Side-chain substitutions in a nanobody directed at a DUF1801 domain-containing protein

The target was a DUF1801 domain-containing protein from the Bacteroidota/Chlorobiota group.

Target sequence: MTILDQYLKTIPASHHELVQFLDSVITGAAPMLTSSLKWSNLTYGASKNACAIVTHKNHVNLQFFQGAHLNDPQSLLMGTGKDMRHIKYASVDEIDAEYVAILLHQAISR

Starting nanobody, numbered sequentially along the chain: QVQLQESGGGLVMTGGSLRLSCAVSGRYVYPFGMAWFRQAPGKEREFVSGMTFVEKSTYSADSVKDRFTISRDKTKNTVYLQMNSLKPEDTAVYYCAAYPRYLLTVSTSPGDYDYWGQGTQVTVSS

Co-folded model of the target and the binder:
Amino acid sequence: MTILDQYLKTIPASHHELVQFLDSVITGAAPMLTSSLKWSNLTYGASKNACAIVTHKNHVNLQFFQGAHLNDPQSLLMGTGKDMRHIKYASVDEIDAEYVAILLHQAISR
Amino acid sequence: QVQLQESGGGLVMTGGSLRLSCAVSGRYVYPFGMAWFRQAPGKEREFVSGMTFVEKSTYSADSVKDRFTISRDKTKNTVYLQMNSLKPEDTAVYYCAAYPRYLLTVSTSPGDYDYWGQGTQVTVSS
């Protein structure tokens, strides 16, 4: 049983497709990352955490731990914390996989 | 899974043109790169033209690079192969293929592609 399968068991079925697709984008864009469950979130990292999938009642966030420091020309990153930012998703159709890959590659190189 | 459906093949005279389309659909997997391959009877499947979606890099085999152009309409989830100045040696079944991982550059190896369409026949007559 994969870490993704373990995570899916902890969230509503209504979000499974969105989370599965987002996982495929992250693992496809950055195969060097490994996943684990941290703070009950599906967290991706290598030497440092890069991003995490965070599921809420009505949406799913892609969280970037160093999001404040990424170039974000489309201004998709949200949040007010010191470093952490996120993109909010309600459906698969909202995911721009290539832009996620661009942000993720920046996050990994920090 | 990614599903790929080719269309646009047919019979054409030497010197003619065709545009092949590959409609991409899928759930749970995003293809970061795609390519066209072809296979003539009795021959191995060979690379024709490919592209990467993040770097937007394209690459075509030497035998077709001046005549064939790969392109993509992201809004329609469709990849195209514009084939001009067709020759009898271009006769083959043309396949689109997809790779679900980030590629810096285009792969020309069929073994690197996880998903394949059913193929569309192109026949070029004299």

None of these binders was made or assayed; all structures and effects on binding are predictions.

The first candidate carried Y30F+P100Q. In CDR1, Y30 had rested against target F21, A97 and E98 and hydrogen-bonded to E98, while P100 in CDR3 had only grazed target G28. The candidate ranked higher and became the working design. F30 gave up the bond to E98 but added contact with target V25 and a backbone hydrogen bond to S24, and Q100 bonded to the S24 backbone and lay against G28. A plain aromatic ring probably suited this largely nonpolar patch, although either substitution could have supplied the gain.

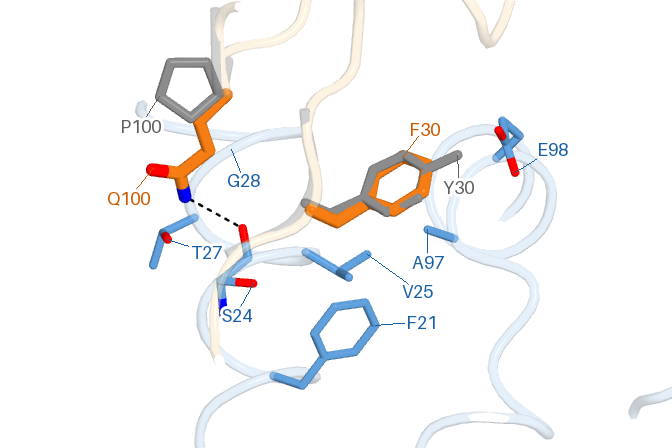
Y30F+P100Q near target F21, S24, V25, G28, A97 and E98, with old side chains gray, new ones orange and target residues blue. Only one of the repeated predictions is pictured each time, with dashes for its possible hydrogen bonds; some don't hold up in repeat predictions, and the text doesn't count them.

Y28R replaced a CDR1 tyrosine that had contacted target E17 and Q20 and made a backbone hydrogen bond to S24. Predicted affinity was higher, and the substitution was kept. R28 retained only the Q20 contact, while the binder's R27 switched its salt bridge from target E17 to D93. Added positive charge may have suited these acidic surroundings, but the contacts alone did not explain the gain.

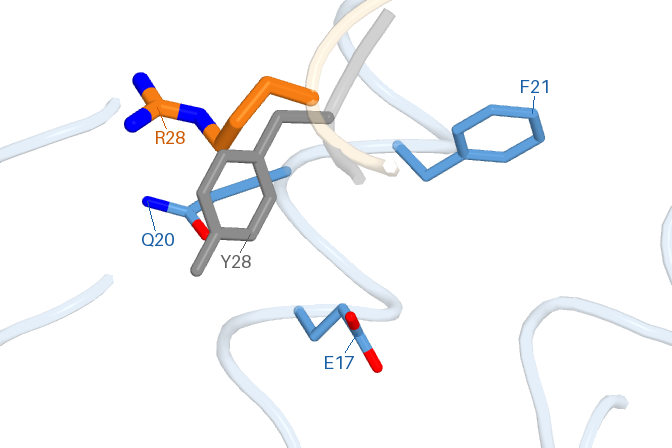
Y28R with target E17, Q20 and F21.

R28D+Y102S altered the arginine lying against target Q20 and a CDR3 tyrosine that touched target A29 and H105 and shared a backbone hydrogen bond with G28. This candidate ranked far lower and could not be placed reliably on the target. Both the charge reversal and the loss of the ring were plausible causes.

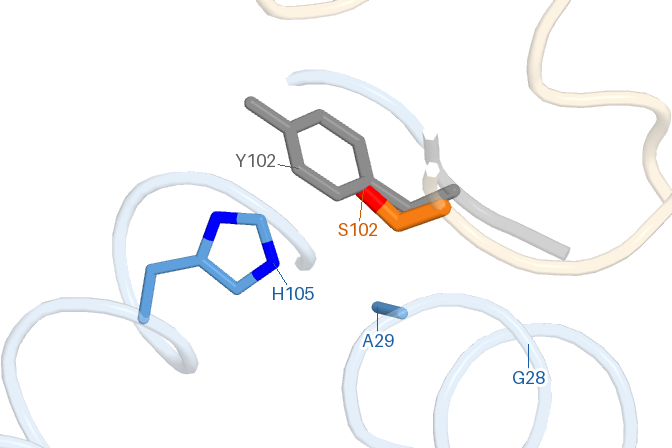
Y102S with target G28, A29 and H105.

F30D exchanged the ring that touched target F21, V25, A97 and E98 for a short acid. The predicted effect was strongly negative, with no dependable binding orientation. A carboxylate was probably costly to bury among nonpolar groups and close to E98.

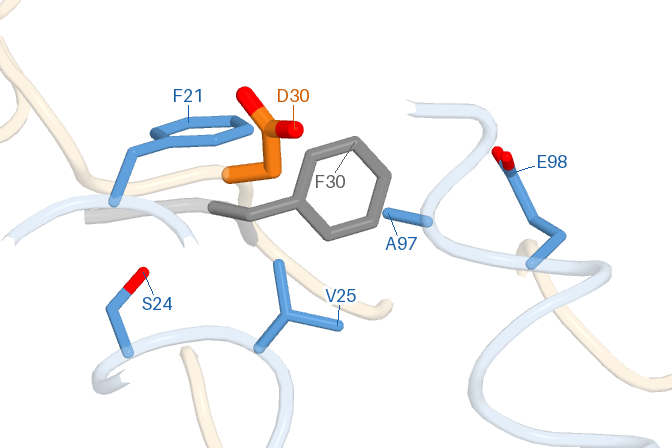
F30D laid onto the earlier design's pose, near target F21, S24, V25, A97 and E98.

In CDR2, F53Y added a hydroxyl to a ring resting on target E98. Predicted affinity was lower. Y53 still met E98, but the binder's V54 lost target I102 and its Q100 lost G28, suggesting that accommodating the hydroxyl disturbed contacts elsewhere.

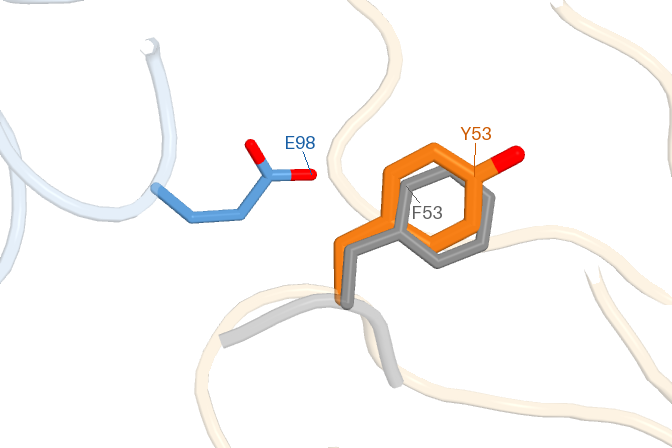
F53Y with target E98.

V29T+P31V changed two CDR1 residues, of which V29 had brushed target F21 and S24 and P31 had made no lasting contact. The pair ranked higher and entered the working design. T29 and V31 scarcely reached target F21 and E98, respectively. However, the binder's R28 moved from target Q20 to V92 and E17, forming a salt bridge with the latter, while its R27 lost contacts with E17 and D93. The benefit may have come indirectly, from a reshaped loop.

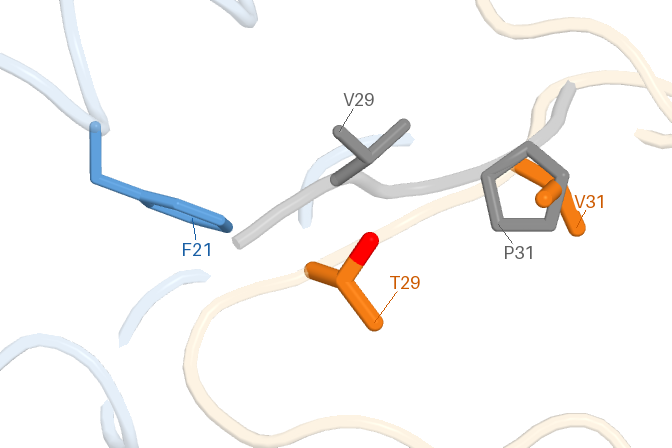
V29T+P31V near target F21, with the old binder laid onto the new pose.

T29L+F53Y enlarged the threonine that skimmed target F21 and the ring on target E98. Predicted affinity was much lower, and no reliable complex emerged. F53Y alone had cost less in an earlier background, so leucine may have added to the damage by crowding CDR1.

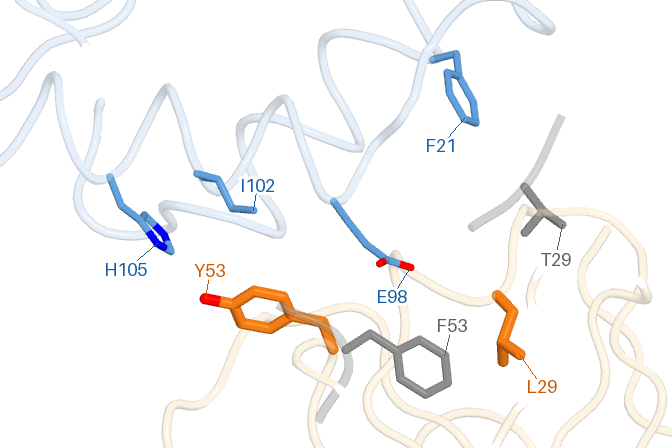
T29L+F53Y laid onto the earlier design's pose, near target F21, E98, I102 and H105.

R28Y+F30Y restored two starting tyrosines. R28 had contacted target V92 and paired with E17, and F30 had by then settled against target F21, S24, V25 and A97. The candidate ranked far lower. The tyrosines regained their hydrogen bonds to S24 and E98, but the salt bridge from position 28 disappeared and the binder's F32 exchanged target A97 and E98 for V25. The recovered bonds apparently did not compensate for the lost charge and altered packing.

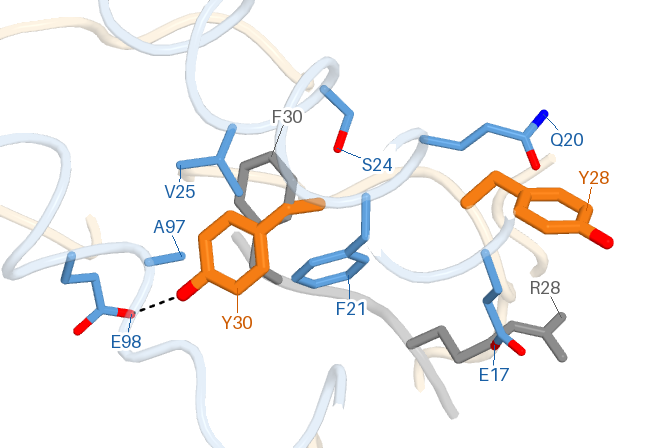
R28Y+F30Y with target E17, Q20, F21, S24, V25, A97 and E98.

F32L+R101T replaced a CDR1 ring spanning target G28, A29, A97, E98 and A101, together with a CDR3 arginine that hardly reached G28. The predicted effect was negative. L32 retained only A29, and T101 lightly touched target G28 and P31. The likelier cause was that leucine covered too little of the surface left open by the target's small glycine and alanines.

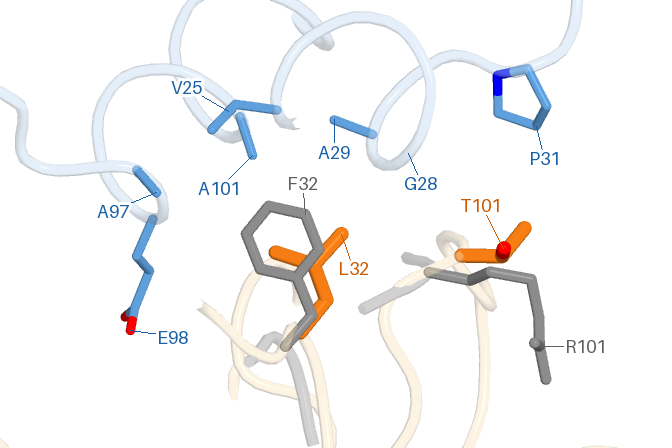
F32L+R101T with target V25, G28, A29, P31, A97, E98 and A101.

F32W put a larger ring on the same target patch. Predicted affinity was much lower. W32 kept G28, A29 and A101 and reached V25, but lost A97 and E98. The indole was probably too bulky to sit as phenylalanine had.

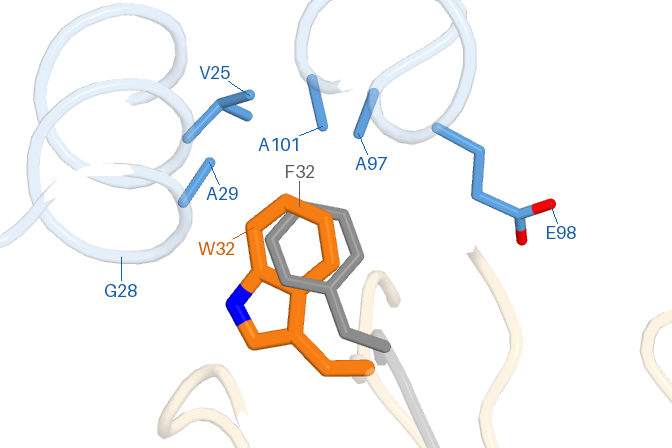
F32W with target V25, G28, A29, A97, E98 and A101.

F30M placed a flexible nonpolar chain where the ring had met target F21, S24, V25 and A97. It ranked far lower. M30 touched the same four residues, so its contact partners did not account for the drop. A flat, rigid ring may have fitted more closely, particularly against the aromatic F21.

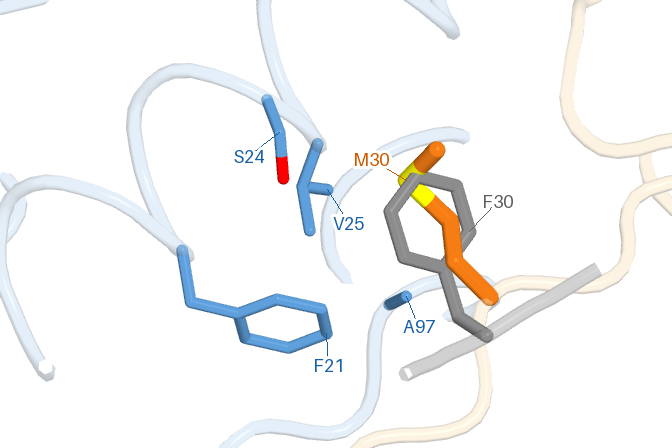
F30M with target F21, S24, V25 and A97.

F30L+F53V substituted aliphatic side chains for both the ring beside target F21 and the ring on target E98. The predicted effect was strongly negative, and the binder's placement was uncertain. The smaller residues probably left gaps, although their contributions could not be separated.

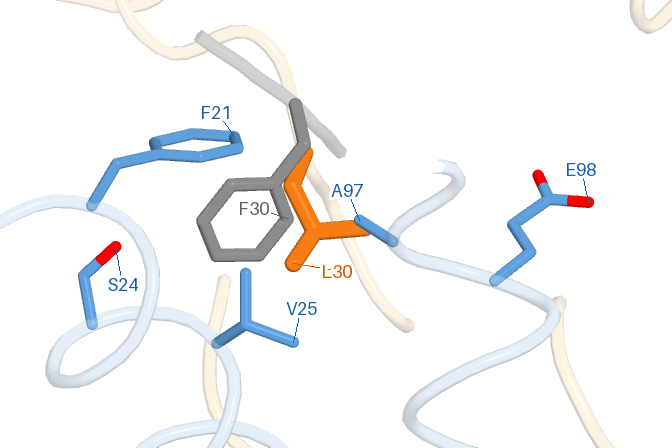
F30L with target F21, S24, V25, A97 and E98.

R28D+R101N removed the arginine engaging target E17 and V92 and the one at the fringe of target G28. Predicted affinity was lower. D28 lay against target E17, F21 and V92, while N101 remained peripheral. Turning a salt bridge into two adjacent negative charges was the likely penalty. The milder loss than with R28D+Y102S hinted that Y102 mattered, although the backgrounds differed.

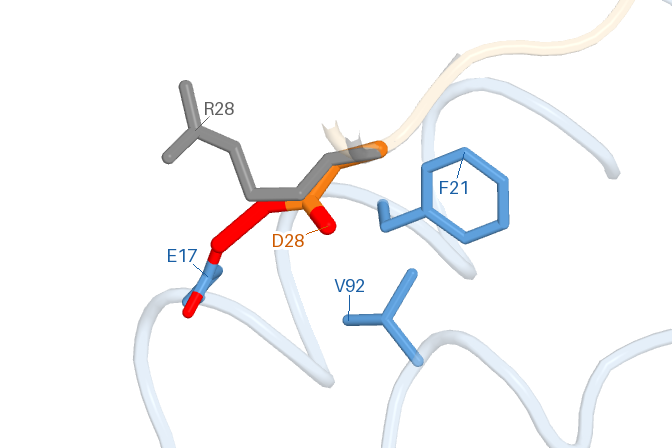
R28D with target E17, F21 and V92.

F32V+Y102H changed two rings that converged on target G28 and A29, with Y102 also reaching H105. The candidate ranked far lower and yielded no trustworthy pose. Valine was probably too short for the site, and the smaller, more polar histidine may have weakened packing further.

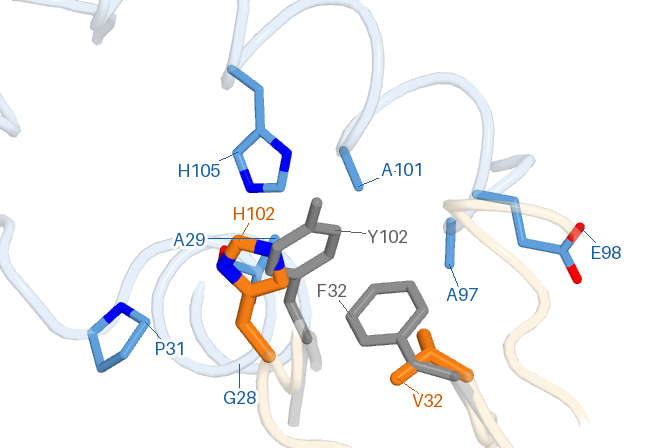
F32V+Y102H laid onto the earlier design's pose, near target G28, A29, P31, A97, E98, A101 and H105.

In CDR3, R101V+L104A shortened an arginine that had just grazed target G28 and a leucine with no persistent target contact. The predicted effect was positive, and both were carried forward. V101 brushed target G28 and P31, and A104 stayed clear of the target. The binder's R27 regained its salt bridge to E17, while its F32 lost target E98 and its V54 lost A101. Trimming peripheral side chains may have helped the loops settle, but no direct contact explained the result.

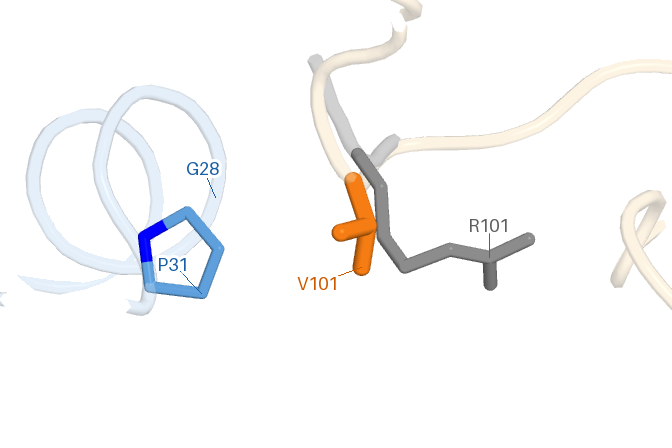
R101V with target G28 and P31.

F30L+F53T paired leucine at the ring site beside target F21 with a small polar residue in place of the ring on E98. Predicted affinity was much lower, without a well-defined complex. As with F30L+F53V, the loss of aromatic surface was the probable cause.

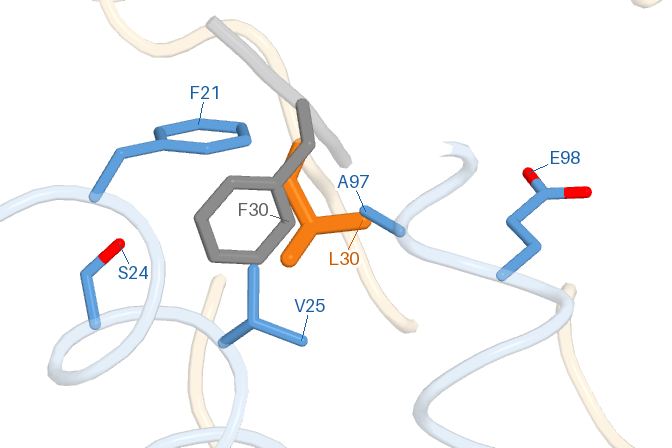
F30L among target F21, S24, V25, A97 and E98.

R28P+F53E replaced the arginine that touched target V92 and held E17 by both a salt bridge and a hydrogen bond to its backbone, along with the ring on target E98. The candidate ranked far lower. The binder shifted, leaving P28 against target S24 and E53 scarcely touching E98. Its R27 and R72 lost their salt bridges to E17 and E98, R27 pairing with target D5 instead, and its E55 came close to the like-charged E98. Removing a positive charge and adding a negative one probably suited this acidic surface poorly.

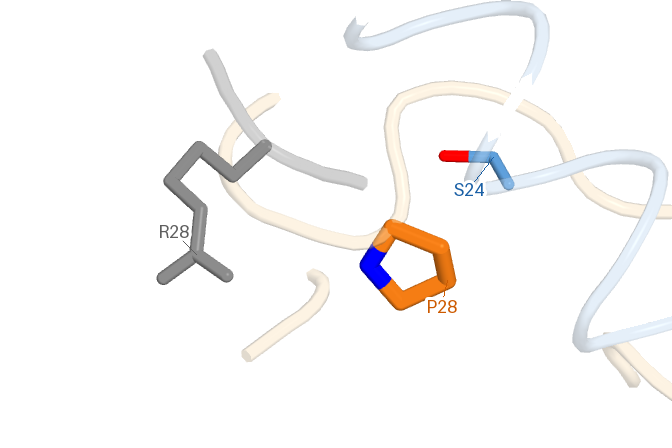
R28P near target S24, with the old binder laid onto the new pose.

F30S+F53D put small polar residues in place of the rings on target F21 and E98. The predicted effect was strongly negative, and no convincing binding mode was found. Serine probably left the nonpolar patch uncovered, while aspartate may have repelled E98.

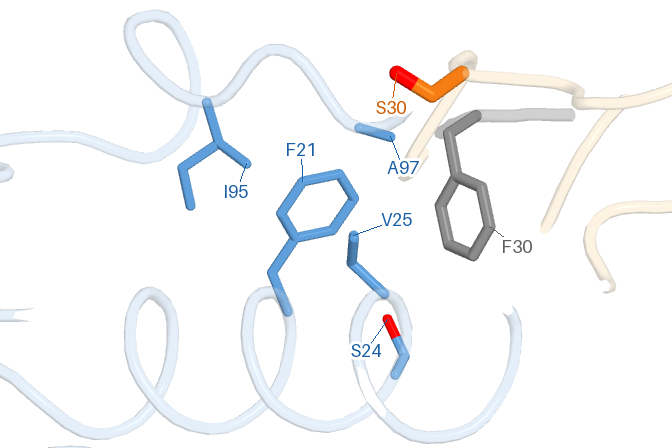
F30S laid onto the earlier design's pose, near target F21, S24, V25, I95 and A97.

The best design overall carried Y28R+V29T+Y30F+P31V+P100Q+R101V+L104A. It ranked far higher than the starting nanobody, and its interface was predicted with confidence.

Final sequence: QVQLQESGGGLVMTGGSLRLSCAVSGRRTFVFGMAWFRQAPGKEREFVSGMTFVEKSTYSADSVKDRFTISRDKTKNTVYLQMNSLKPEDTAVYYCAAYQVYLATVSTSPGDYDYWGQGTQVTVSS

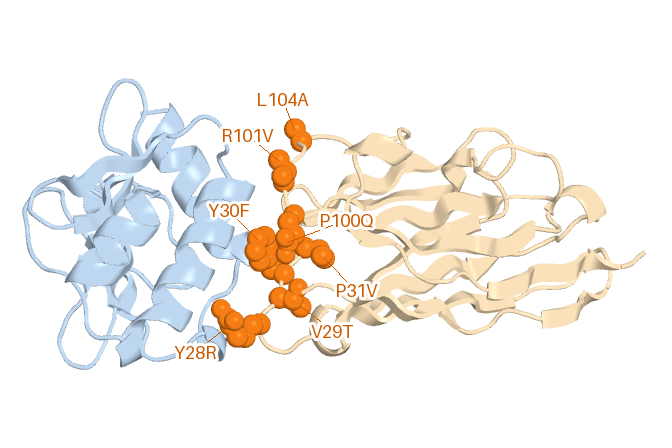
The final complex, with the target pale blue, the binder pale orange and side chains that differ from the start as orange spheres.

The predictions favored a binder that laid aromatic rings on the target's helices and met the surrounding acids with positive charge. Phenylalanine was preferred at binder position 30, against target F21, S24, V25 and A97, at position 32, over G28, A29, A97 and A101, and at position 53, on E98. The binder's Y102 covered target A29 and H105 and bonded to the G28 backbone, although it was never varied alone. Among the binder's basic residues, R27 and R28 paired with target E17, framework R72 with E98, and framework K74 with D96 and E98. Binder positions 29, 31, 101 and 104 made little contact, and modest side chains were favored there in paired substitutions. The predictions argued against acids at binder positions 28, 30 and 53, nonaromatic residues at 30 and 32, and enlargement to tryptophan at 32 or tyrosine at 53.